# Side-chain swaps in a minibinder for a Streptosporangiaceae ATP-binding protein

The target was an ATP-binding protein from Streptosporangiaceae, or possibly one domain of it.

Target sequence: MNSQTMERAGARTAETVVSGYTCPVPHSPQEICGLRHRALGVLVAWGTPGHAAQEAVLVISEMVTNAVLHALPPAEFRLLLRSEGDHDVIRVEVTDAGAAPVWPGAAAPPDESGRGAVVVDALAIRHGCVHRPCGTTTWWADLPAR

Starting binder: MKERLLKEKIYKNKKGRIRKVKIFLIDDDGEKLVAMRIYTPDGKRLLWEAIFPEEYLEAFLKIYEKL

Predicted starting complex, target first:
């Protein structure tokens, strides 16, 4: 079964990681505030304008809160600054060792349900998830860096 | 990584916006995956994706048909 036809996803063009920050997702909701403060500090160190940093912290809060409430530990938070053509993009990722994925029984595409990720859907340029056969799931969002 | 477009169509979502949905089969260094991706109507800007092991293809096709 030779498939020679390829169509590339647009999200993979001309991207270079400039800087990154990684830490464990906390085990309880009470610890999310600390992660938010550290993430804000990273964004400020990257020179992110205040409005973009505030929006990124909102997205981070929603994604990390969802992981704290719903993912099985361990989970990992990543914040990346990526160069994409002539501008930068902030990438937020949460990776967990997830229970069996609830997709597709739990969710329609965000355009169709409006559930679960209201802040991410409102603020991200694009977002999504990847569930690998090894059992890990990465939830990701790309945000404006300016 | 190699990707093959399997299906695509334009649809109107519940908010009345026109979107393009595509389903891909993916071979990522021997790892077989399926992707559902939603784009602007011209297909140029990715808005959303879900990528799962290839055994989820039938579930993705079911969702695709309902859009």
């Amino acid at each position: 079964m030779n498939s020679q036809t390829m169509e590339r996803a647009g999200a993979r063009t001309a991207e270079t990681v400039v800087s990154g920050y990684t830490c464990p997702v906390p085990h309880s909701p009470q610890e999310i505030c600390g992660l938010r403060h550290r993430a804000l500090g990273v964004l400020v160190a990257w020179g992110t304008p205040g409005h973009a940093a505030q929006e990124a912290v909102l997205v981070i809060s929603e994604m990390v809160t969802n992981a704290v409430l719903h993912a099985l530990p361990p989970a990992e938070f990543r914040l990346l600054l990526r160069s994409e053509g002539d501008h930068d993009v902030i990438r937020v990722e949460v990776t967990d060792a997830g229970a069996a994925p609830v997709w597709p029984g739990a969710a329609a595409p965000p355009d169709e349900s409006g559930r679960g990720a209201v802040v991410v859907d409102a603020l991200a340029i694009r977002h999504g998830c990847v569930h690998r056969p090894c059992g890990t799931t990465t939830w990701w969002a790309d945000l404006p860096a300016r | 990584m190699k990707e093959r477009l399997l299906k695509e169509k334009i649809y109107k979502n519940k908010k009345g916006r026109i979107r393009k949905v595509k389903i891909f089969l993916i071979d990522d260094d021997g790892e077989k995956l399926v992707a559902m991706r939603i784009y602007t109507p011209d297909g140029k800007r990715l808005l959303w994706e879900a990528i799962f092991p290839e055994e989820y293809l039938e579930a993705f096709l079911k969702i695709y048909e309902k859009l």

Every structure and binding outcome described here was computed, not measured.

## Phe52→Arg

Phe52, on the binder's fourth strand, rested against the target's Trp103, Cys129 and His131. With arginine there, the candidate was a poorer predicted binder than its parent, the starting design, and was dropped.

Arg52 kept only His131, although the binder's Ile63 and Leu67 picked up contacts with a target loop. A positive charge may be unwelcome among these largely uncharged neighbours.

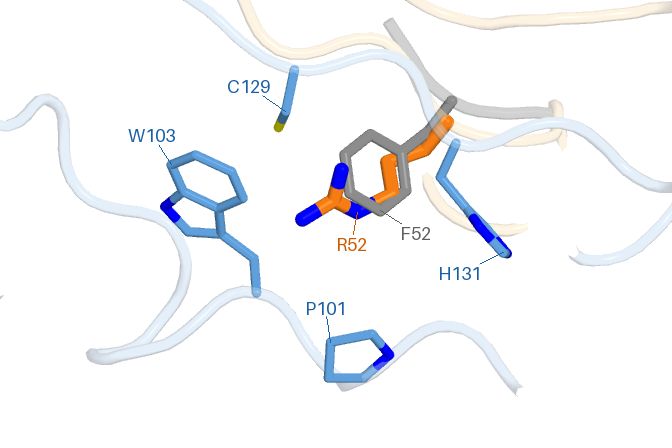
Phe52→Arg near Trp103, Cys129 and His131, with the old side chain in gray, the new one in orange and target residues in blue. In every panel, a dashed line is a polar contact in that particular model; the description keeps to bonds found in a majority of the models.

## Ala50→Trp

On the same strand, the binder's Ala50 sat against the target's Trp103. Swapping it for tryptophan was predicted to weaken binding sharply, and the parent stayed.

The candidate could not be placed reliably on the target. A space that suited a methyl group probably had no room for an indole ring.

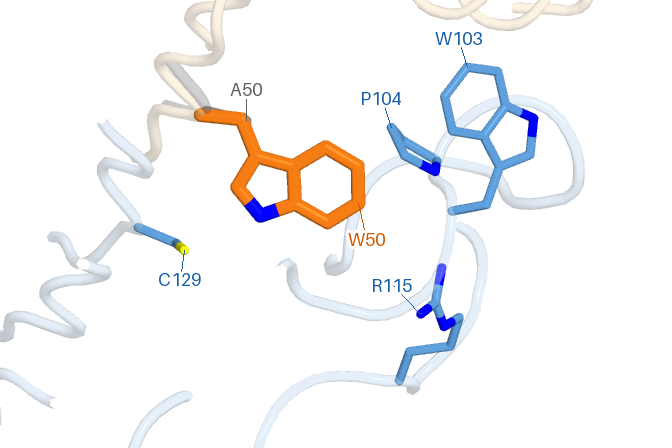
Ala50→Trp with the target's Trp103, Pro104, Arg115 and Cys129.

## Glu49→Leu

The binder's Glu49 made backbone hydrogen bonds with the target's His127 and Cys129, and also lay against and hydrogen-bonded to Trp140. The leucine candidate was expected to be a far weaker binder and was discarded.

No dependable model of the complex emerged. Leucine has the same backbone groups, so the likelier loss was the carboxylate, which can accept a hydrogen bond from tryptophan's ring NH.

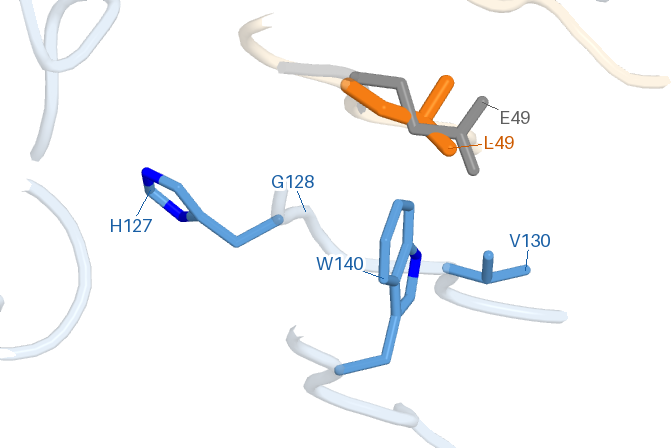
Glu49→Leu laid onto the parent's pose, beside the target's His127, Gly128, Val130 and Trp140.

## Asn13→Ser

Asn13, on the binder's first strand, touched the target's Asp111 and formed a hydrogen bond with it. Serine was expected to enhance affinity, and this candidate became the parent.

Ser13 preserved both interactions. In addition, the binder's Lys15 now met Asp111, and its Arg17 formed a salt bridge there. The shorter side chain may have let these basic neighbours approach the acid.

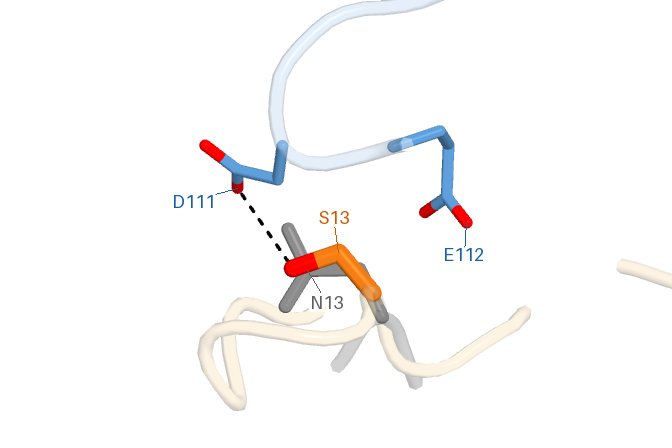
Asn13→Ser beside the target's Asp111 and Glu112.

## Tyr56→Trp

In the binder's helix, Tyr56 only grazed the target's Ala100 and His131. Tryptophan left predicted affinity about where it was, so the parent was retained.

Trp56 reached the target's Pro101 and Trp103, while the binder's Phe52 lost touch with Pro101. The larger ring may simply have traded one contact for another.

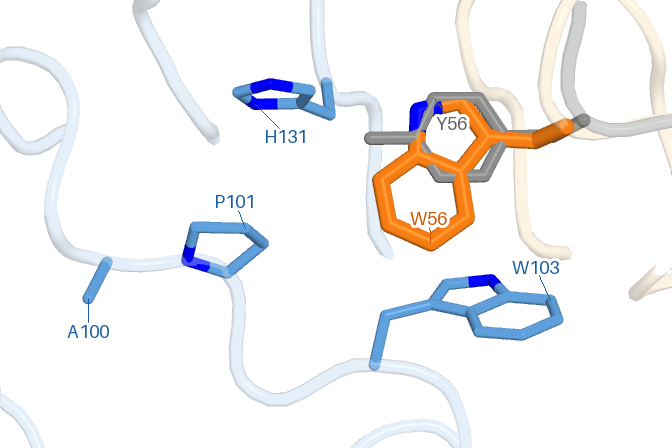
Tyr56→Trp with the target's Ala100, Pro101, Trp103 and His131.

## Leu46→Met

Leu46, in a binder loop, brushed the target's Ile125, Arg126 and Trp140. The methionine candidate was predicted to bind about as well as the parent and was not adopted.

Met46 settled against Trp140, but a little more nonpolar contact at this edge of the interface apparently counted for little.

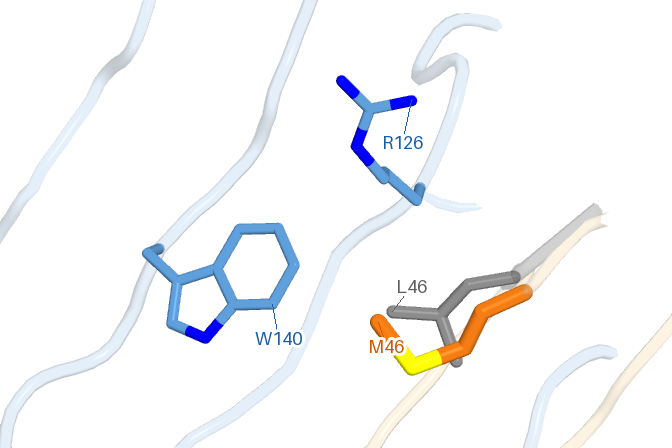
Leu46→Met near the target's Arg126 and Trp140.

## Trp48→Tyr

Trp48, on the binder's fourth strand, lay against the target's Ala108, Pro109, Pro110 and His127. Tyrosine was expected to reduce affinity greatly and was not kept.

Tyr48 retained the prolines and histidine, added Gly128 and hydrogen-bonded to the target backbone at Ala106, but lost Ala108. Nearby contacts reshuffled, with the binder's Ile63 leaving the target's Trp103 and its Phe52 leaving Pro101. The broad indole probably supported this proline-rich loop in a way the smaller ring could not.

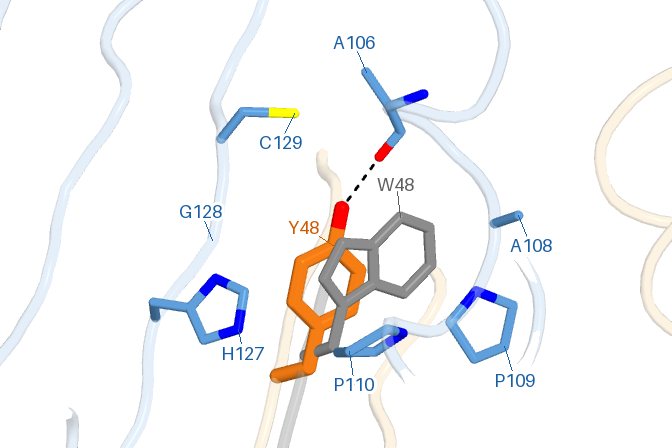
Trp48→Tyr among the target's Ala106, Ala108, Pro109, Pro110, His127 and Gly128.

## Ser13→Ile

The parent's Ser13 touched and hydrogen-bonded to the target's Asp111. Isoleucine made for a much poorer predicted binder, so serine stayed.

Ile13 still touched Asp111, but the hydrogen bond was gone and the binder shifted on the target. Its Lys14 lost hold of the target's Glu112, and its Lys15 left Asp111. A branched hydrocarbon likely made a poor neighbour for a carboxylate that both asparagine and serine could bond with.

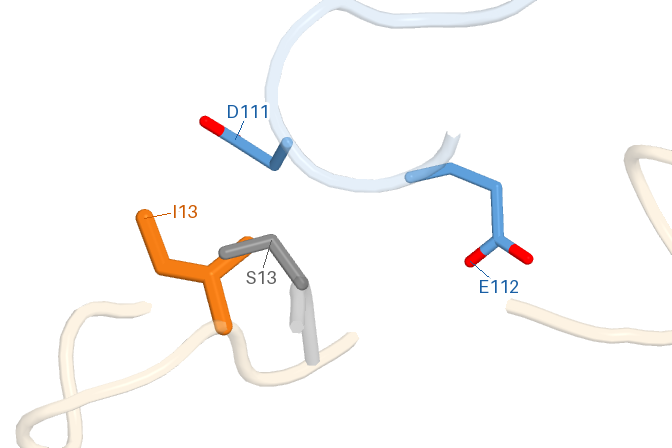
Ser13→Ile next to the target's Asp111 and Glu112.

## Phe52→Arg with Ser13 in place

In the current parent, Phe52 contacted the target's Pro101, Cys129 and His131. Arginine in this setting was predicted to bind much more weakly, and the candidate was set aside.

Once more Arg52 held only His131, and this time the binder's Ile63 also lost the target's Trp103. The long, charged side chain may have disturbed the packing around it.

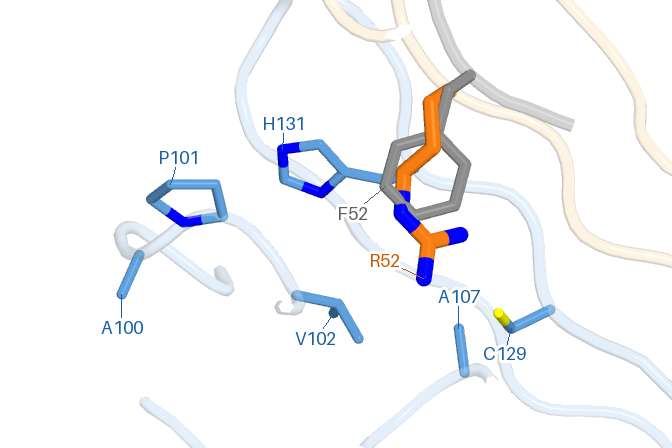
Phe52→Arg in the Ser13 design, with the target's Pro101, Val102, Cys129 and His131.

## Tyr56→Glu

This swap put glutamate in place of the helix residue Tyr56, which made only glancing contact with the target's Ala100 and His131. It was predicted to strengthen binding, giving a new parent with Ser13 and Glu56.

Glu56 merely skimmed the target's Trp103, so its contacts did not explain the gain.

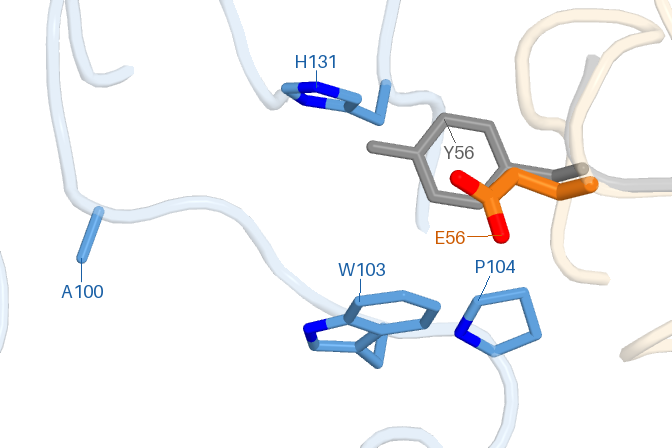
Tyr56→Glu with the target's Ala100, Trp103, Pro104 and His131.

## Glu31→Asp

Glu31, on the binder's third strand, formed a salt bridge with the target's Arg132 and leaned on Pro133. Shortening it to aspartate had no clear effect on predicted binding, and glutamate remained.

Asp31 reproduced both interactions. The flexible arginine could presumably meet an acid of either length.

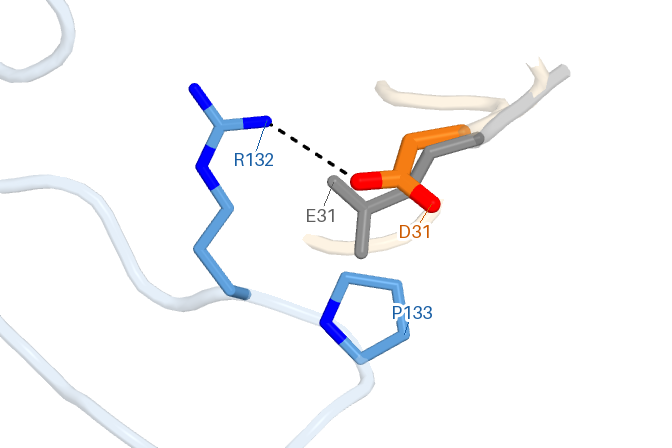
Glu31→Asp beside the target's Arg132 and Pro133.

## Ala50→Ser

In this parent, Ala50 made only faint contact with the target's Cys129. The serine candidate was expected to be a weaker binder and went no further.

Ser50 touched the target's Ala107, while the binder's Phe52 came away from Trp103 and Cys129. A hydroxyl may be costly in this enclosed spot. Together with the tryptophan result, that suggested a need for something both small and nonpolar.

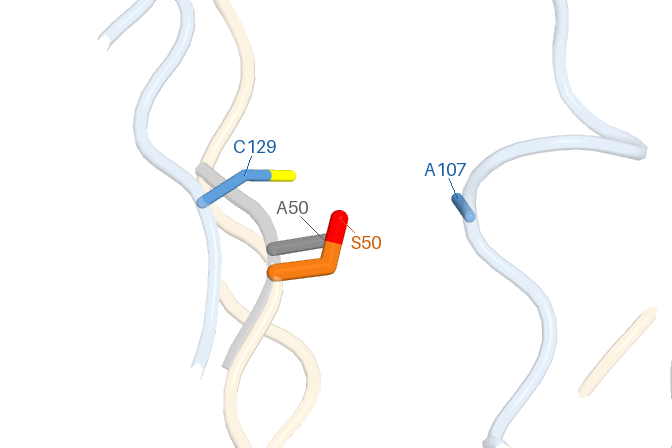
Ala50→Ser with the target's Ala107 and Cys129.

## Phe52→Tyr

The parent's Phe52 now nestled against the target's Val102, Trp103, Cys129 and His131. Adding a hydroxyl to make tyrosine left expected affinity essentially unchanged, and the parent stood.

Tyr52 held only His131, while the binder's Lys14 gained a hydrogen bond to the backbone of the target's Glu112. The phenylalanine's other contacts seemed to be dispensable.

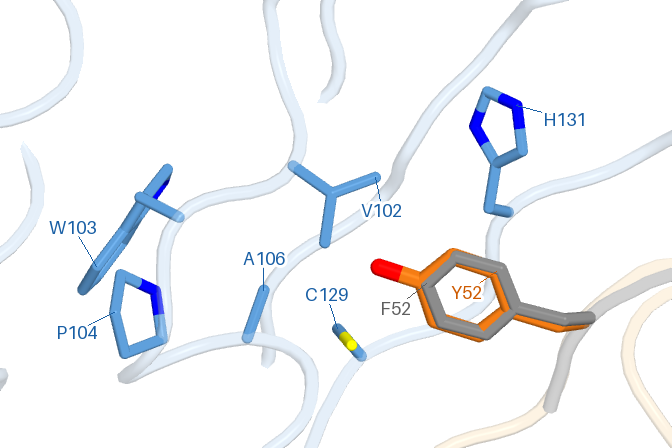
Phe52→Tyr near the target's Val102, Trp103, Cys129 and His131.

## Phe52→Gly

Glycine removed the Phe52 side chain altogether, taking away the ring that met the target's Val102, Trp103, Cys129 and His131. The candidate was a comparable predicted binder and did not replace the parent.

Gly52 scarcely reached His131, and the binder's Lys14 again gained the bond to the target's Glu112 backbone. Since the ring could go, arginine's penalty more likely came from what it introduced, such as charge, although it was tried in earlier parents.

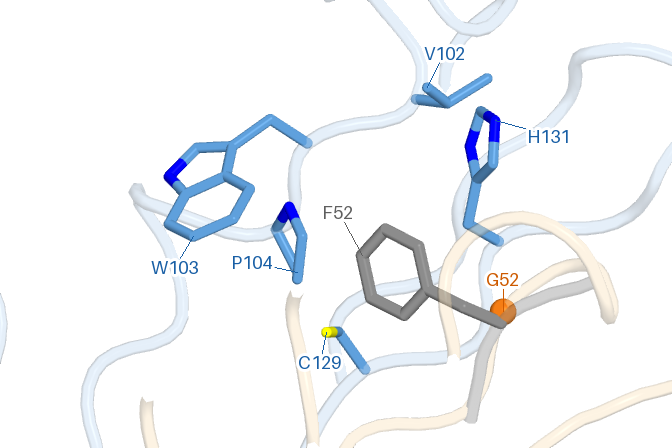
Phe52→Gly with the target's Val102, Trp103, Cys129 and His131.

## Glu31→Arg

Here the charge was reversed at the binder's Glu31, which paired with the target's Arg132 and touched Pro133. The swap was expected to reduce affinity substantially and was rejected.

Arg31 found no lasting partner on the target. The binder's Asp28 also lost its salt bridge to Arg132, and its Glu49 lost the hydrogen bond to Trp140. Repulsion between the arginines plausibly loosened this side of the interface.

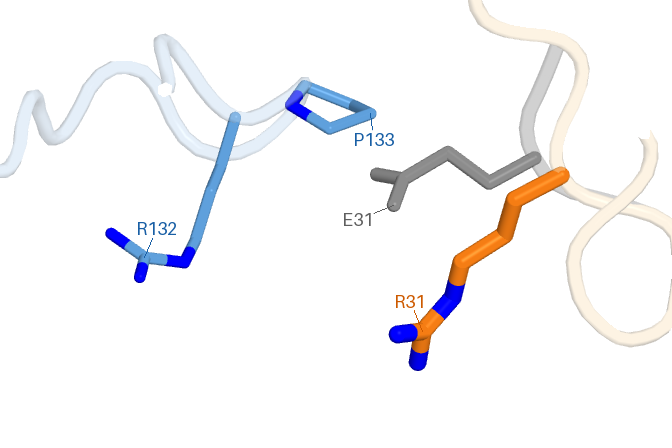
Glu31→Arg beside the target's Arg132 and Pro133.

## Asp28→Gly

Asp28, on the binder's second strand, also formed a salt bridge with the target's Arg132. With glycine instead, predicted binding was much the same, and aspartate was kept.

Gly28 made no consistent contact with the target. The binder's Glu31 was probably partner enough for Arg132.

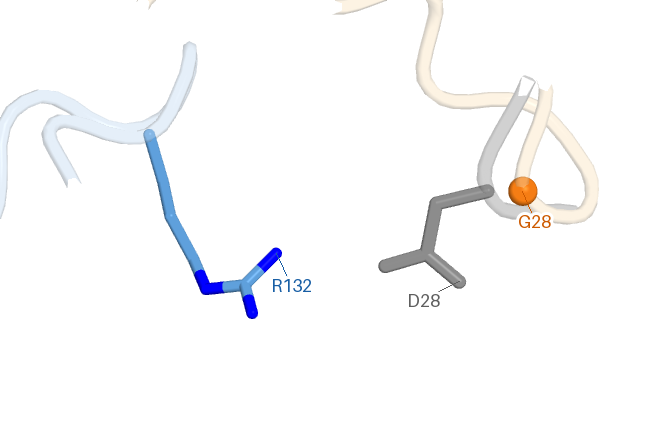
Asp28→Gly near the target's Arg132.

## Glu49→Lys

Lysine replaced the binder's Glu49, whose backbone paired with the target's His127 and Cys129 and whose side chain bonded to Trp140. This candidate was predicted to bind far more weakly, leaving the parent in place.

As with leucine, the binder had no trustworthy position on the target. Neither replacement can accept a side-chain hydrogen bond from Trp140, which pointed again to the carboxylate.

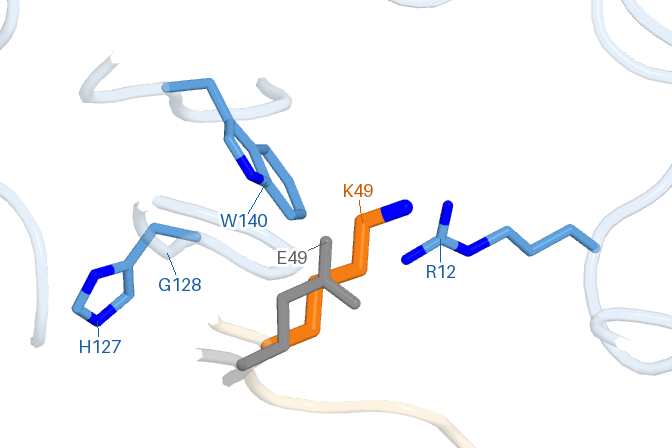
Glu49→Lys laid onto the parent's pose, with the target's Arg12, His127, Gly128 and Trp140.

## Ile63→Phe

Ile63, in the binder's helix, rested on the target's Pro104 and Pro109. The phenylalanine candidate was expected to be a stronger binder and took over as parent.

Phe63 kept both prolines and also reached the target's Trp103, as did the binder's Met36. The binder's Phe52 meanwhile exchanged Cys129 for Ala107. Aromatic rings stack well against proline and tryptophan, so the larger side chain probably fitted this loop more snugly.

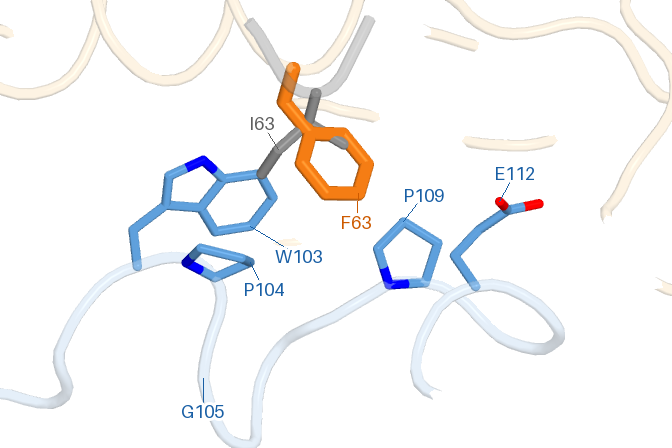
Ile63→Phe with the target's Trp103, Pro104 and Pro109.

## Trp48→Glu

The parent's Trp48 spanned the target's Trp103, Ala108, Pro109, Pro110 and His127. Glutamate was predicted to weaken binding, and tryptophan stayed.

Glu48 kept Pro110 and His127 and hydrogen-bonded to the backbone of Asp111, but its charge lay close to the target's acidic Asp111 and Asp121. The binder's Ser13, Lys14 and Lys15 all lost contacts with Asp111 or Glu112. Losing the indole was again a likely cause, perhaps compounded by repulsion.

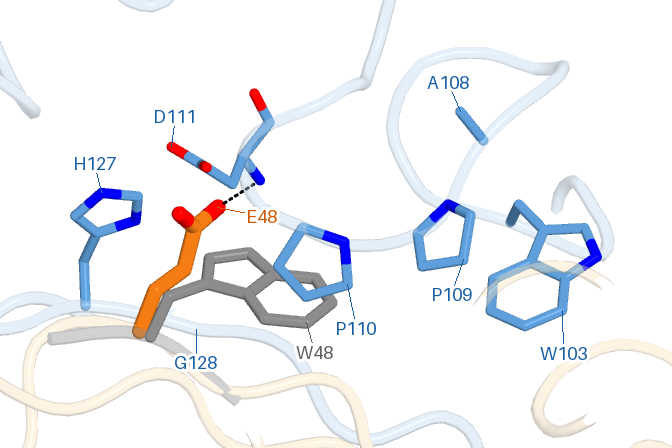
Trp48→Glu among the target's Trp103, Ala108, Pro109, Pro110, Asp111 and His127.

## The resulting design and what the target wants

The best design overall carried Asn13→Ser, Tyr56→Glu and Ile63→Phe. Its interface was modelled with confidence, and it was predicted to bind far more tightly than the starting binder.

Final binder: MKERLLKEKIYKSKKGRIRKVKIFLIDDDGEKLVAMRIYTPDGKRLLWEAIFPEEELEAFLKFYEKL

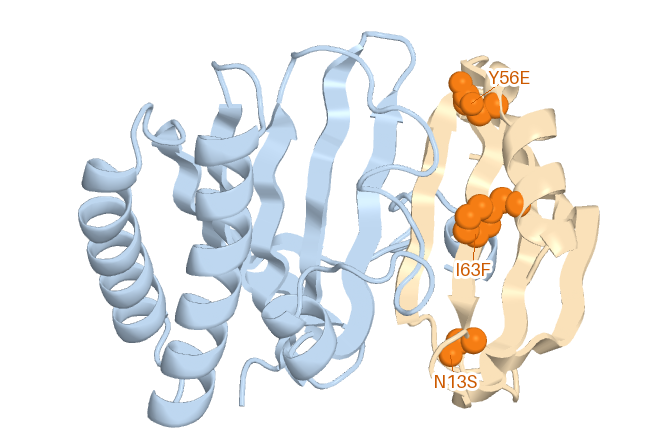
The whole final complex, with the target in pale blue, the binder in pale orange and the side chains that differ from the start as orange spheres.

The predictions favored an interface built on strand pairing, with the backbones of the binder's Leu47, Glu49 and Ile51 bonded to the target's His127, Cys129 and His131. On that binder strand, they favored tryptophan at 48 against the proline-rich loop, glutamate at 49 facing the target's Trp140, and small, nonpolar alanine at 50. Every swap tried at these positions lowered predicted affinity, even those that added a hydrogen bond. From the helix, phenylalanine at 63 was preferred over isoleucine against the target's Trp103, Pro104 and Pro109.

At the flanks, the predictions favored complementary polarity. The target's Asp111 was best served by a small hydrogen-bond donor at binder position 13, with Lys15 and Arg17 nearby. Its Arg132 suited an acid of either length at binder position 31, while the acid at 28 appeared optional.

Binder position 46 accepted methionine, and 52 accepted tyrosine or even glycine. At 56, glutamate was favored over the aromatics, for reasons the contacts left open. The changes to avoid, as modelled, were positive charge at 31, 49 or 52, a hydrocarbon side chain at 13 or 49, bulk or a hydroxyl at 50, and giving up the tryptophan at 48.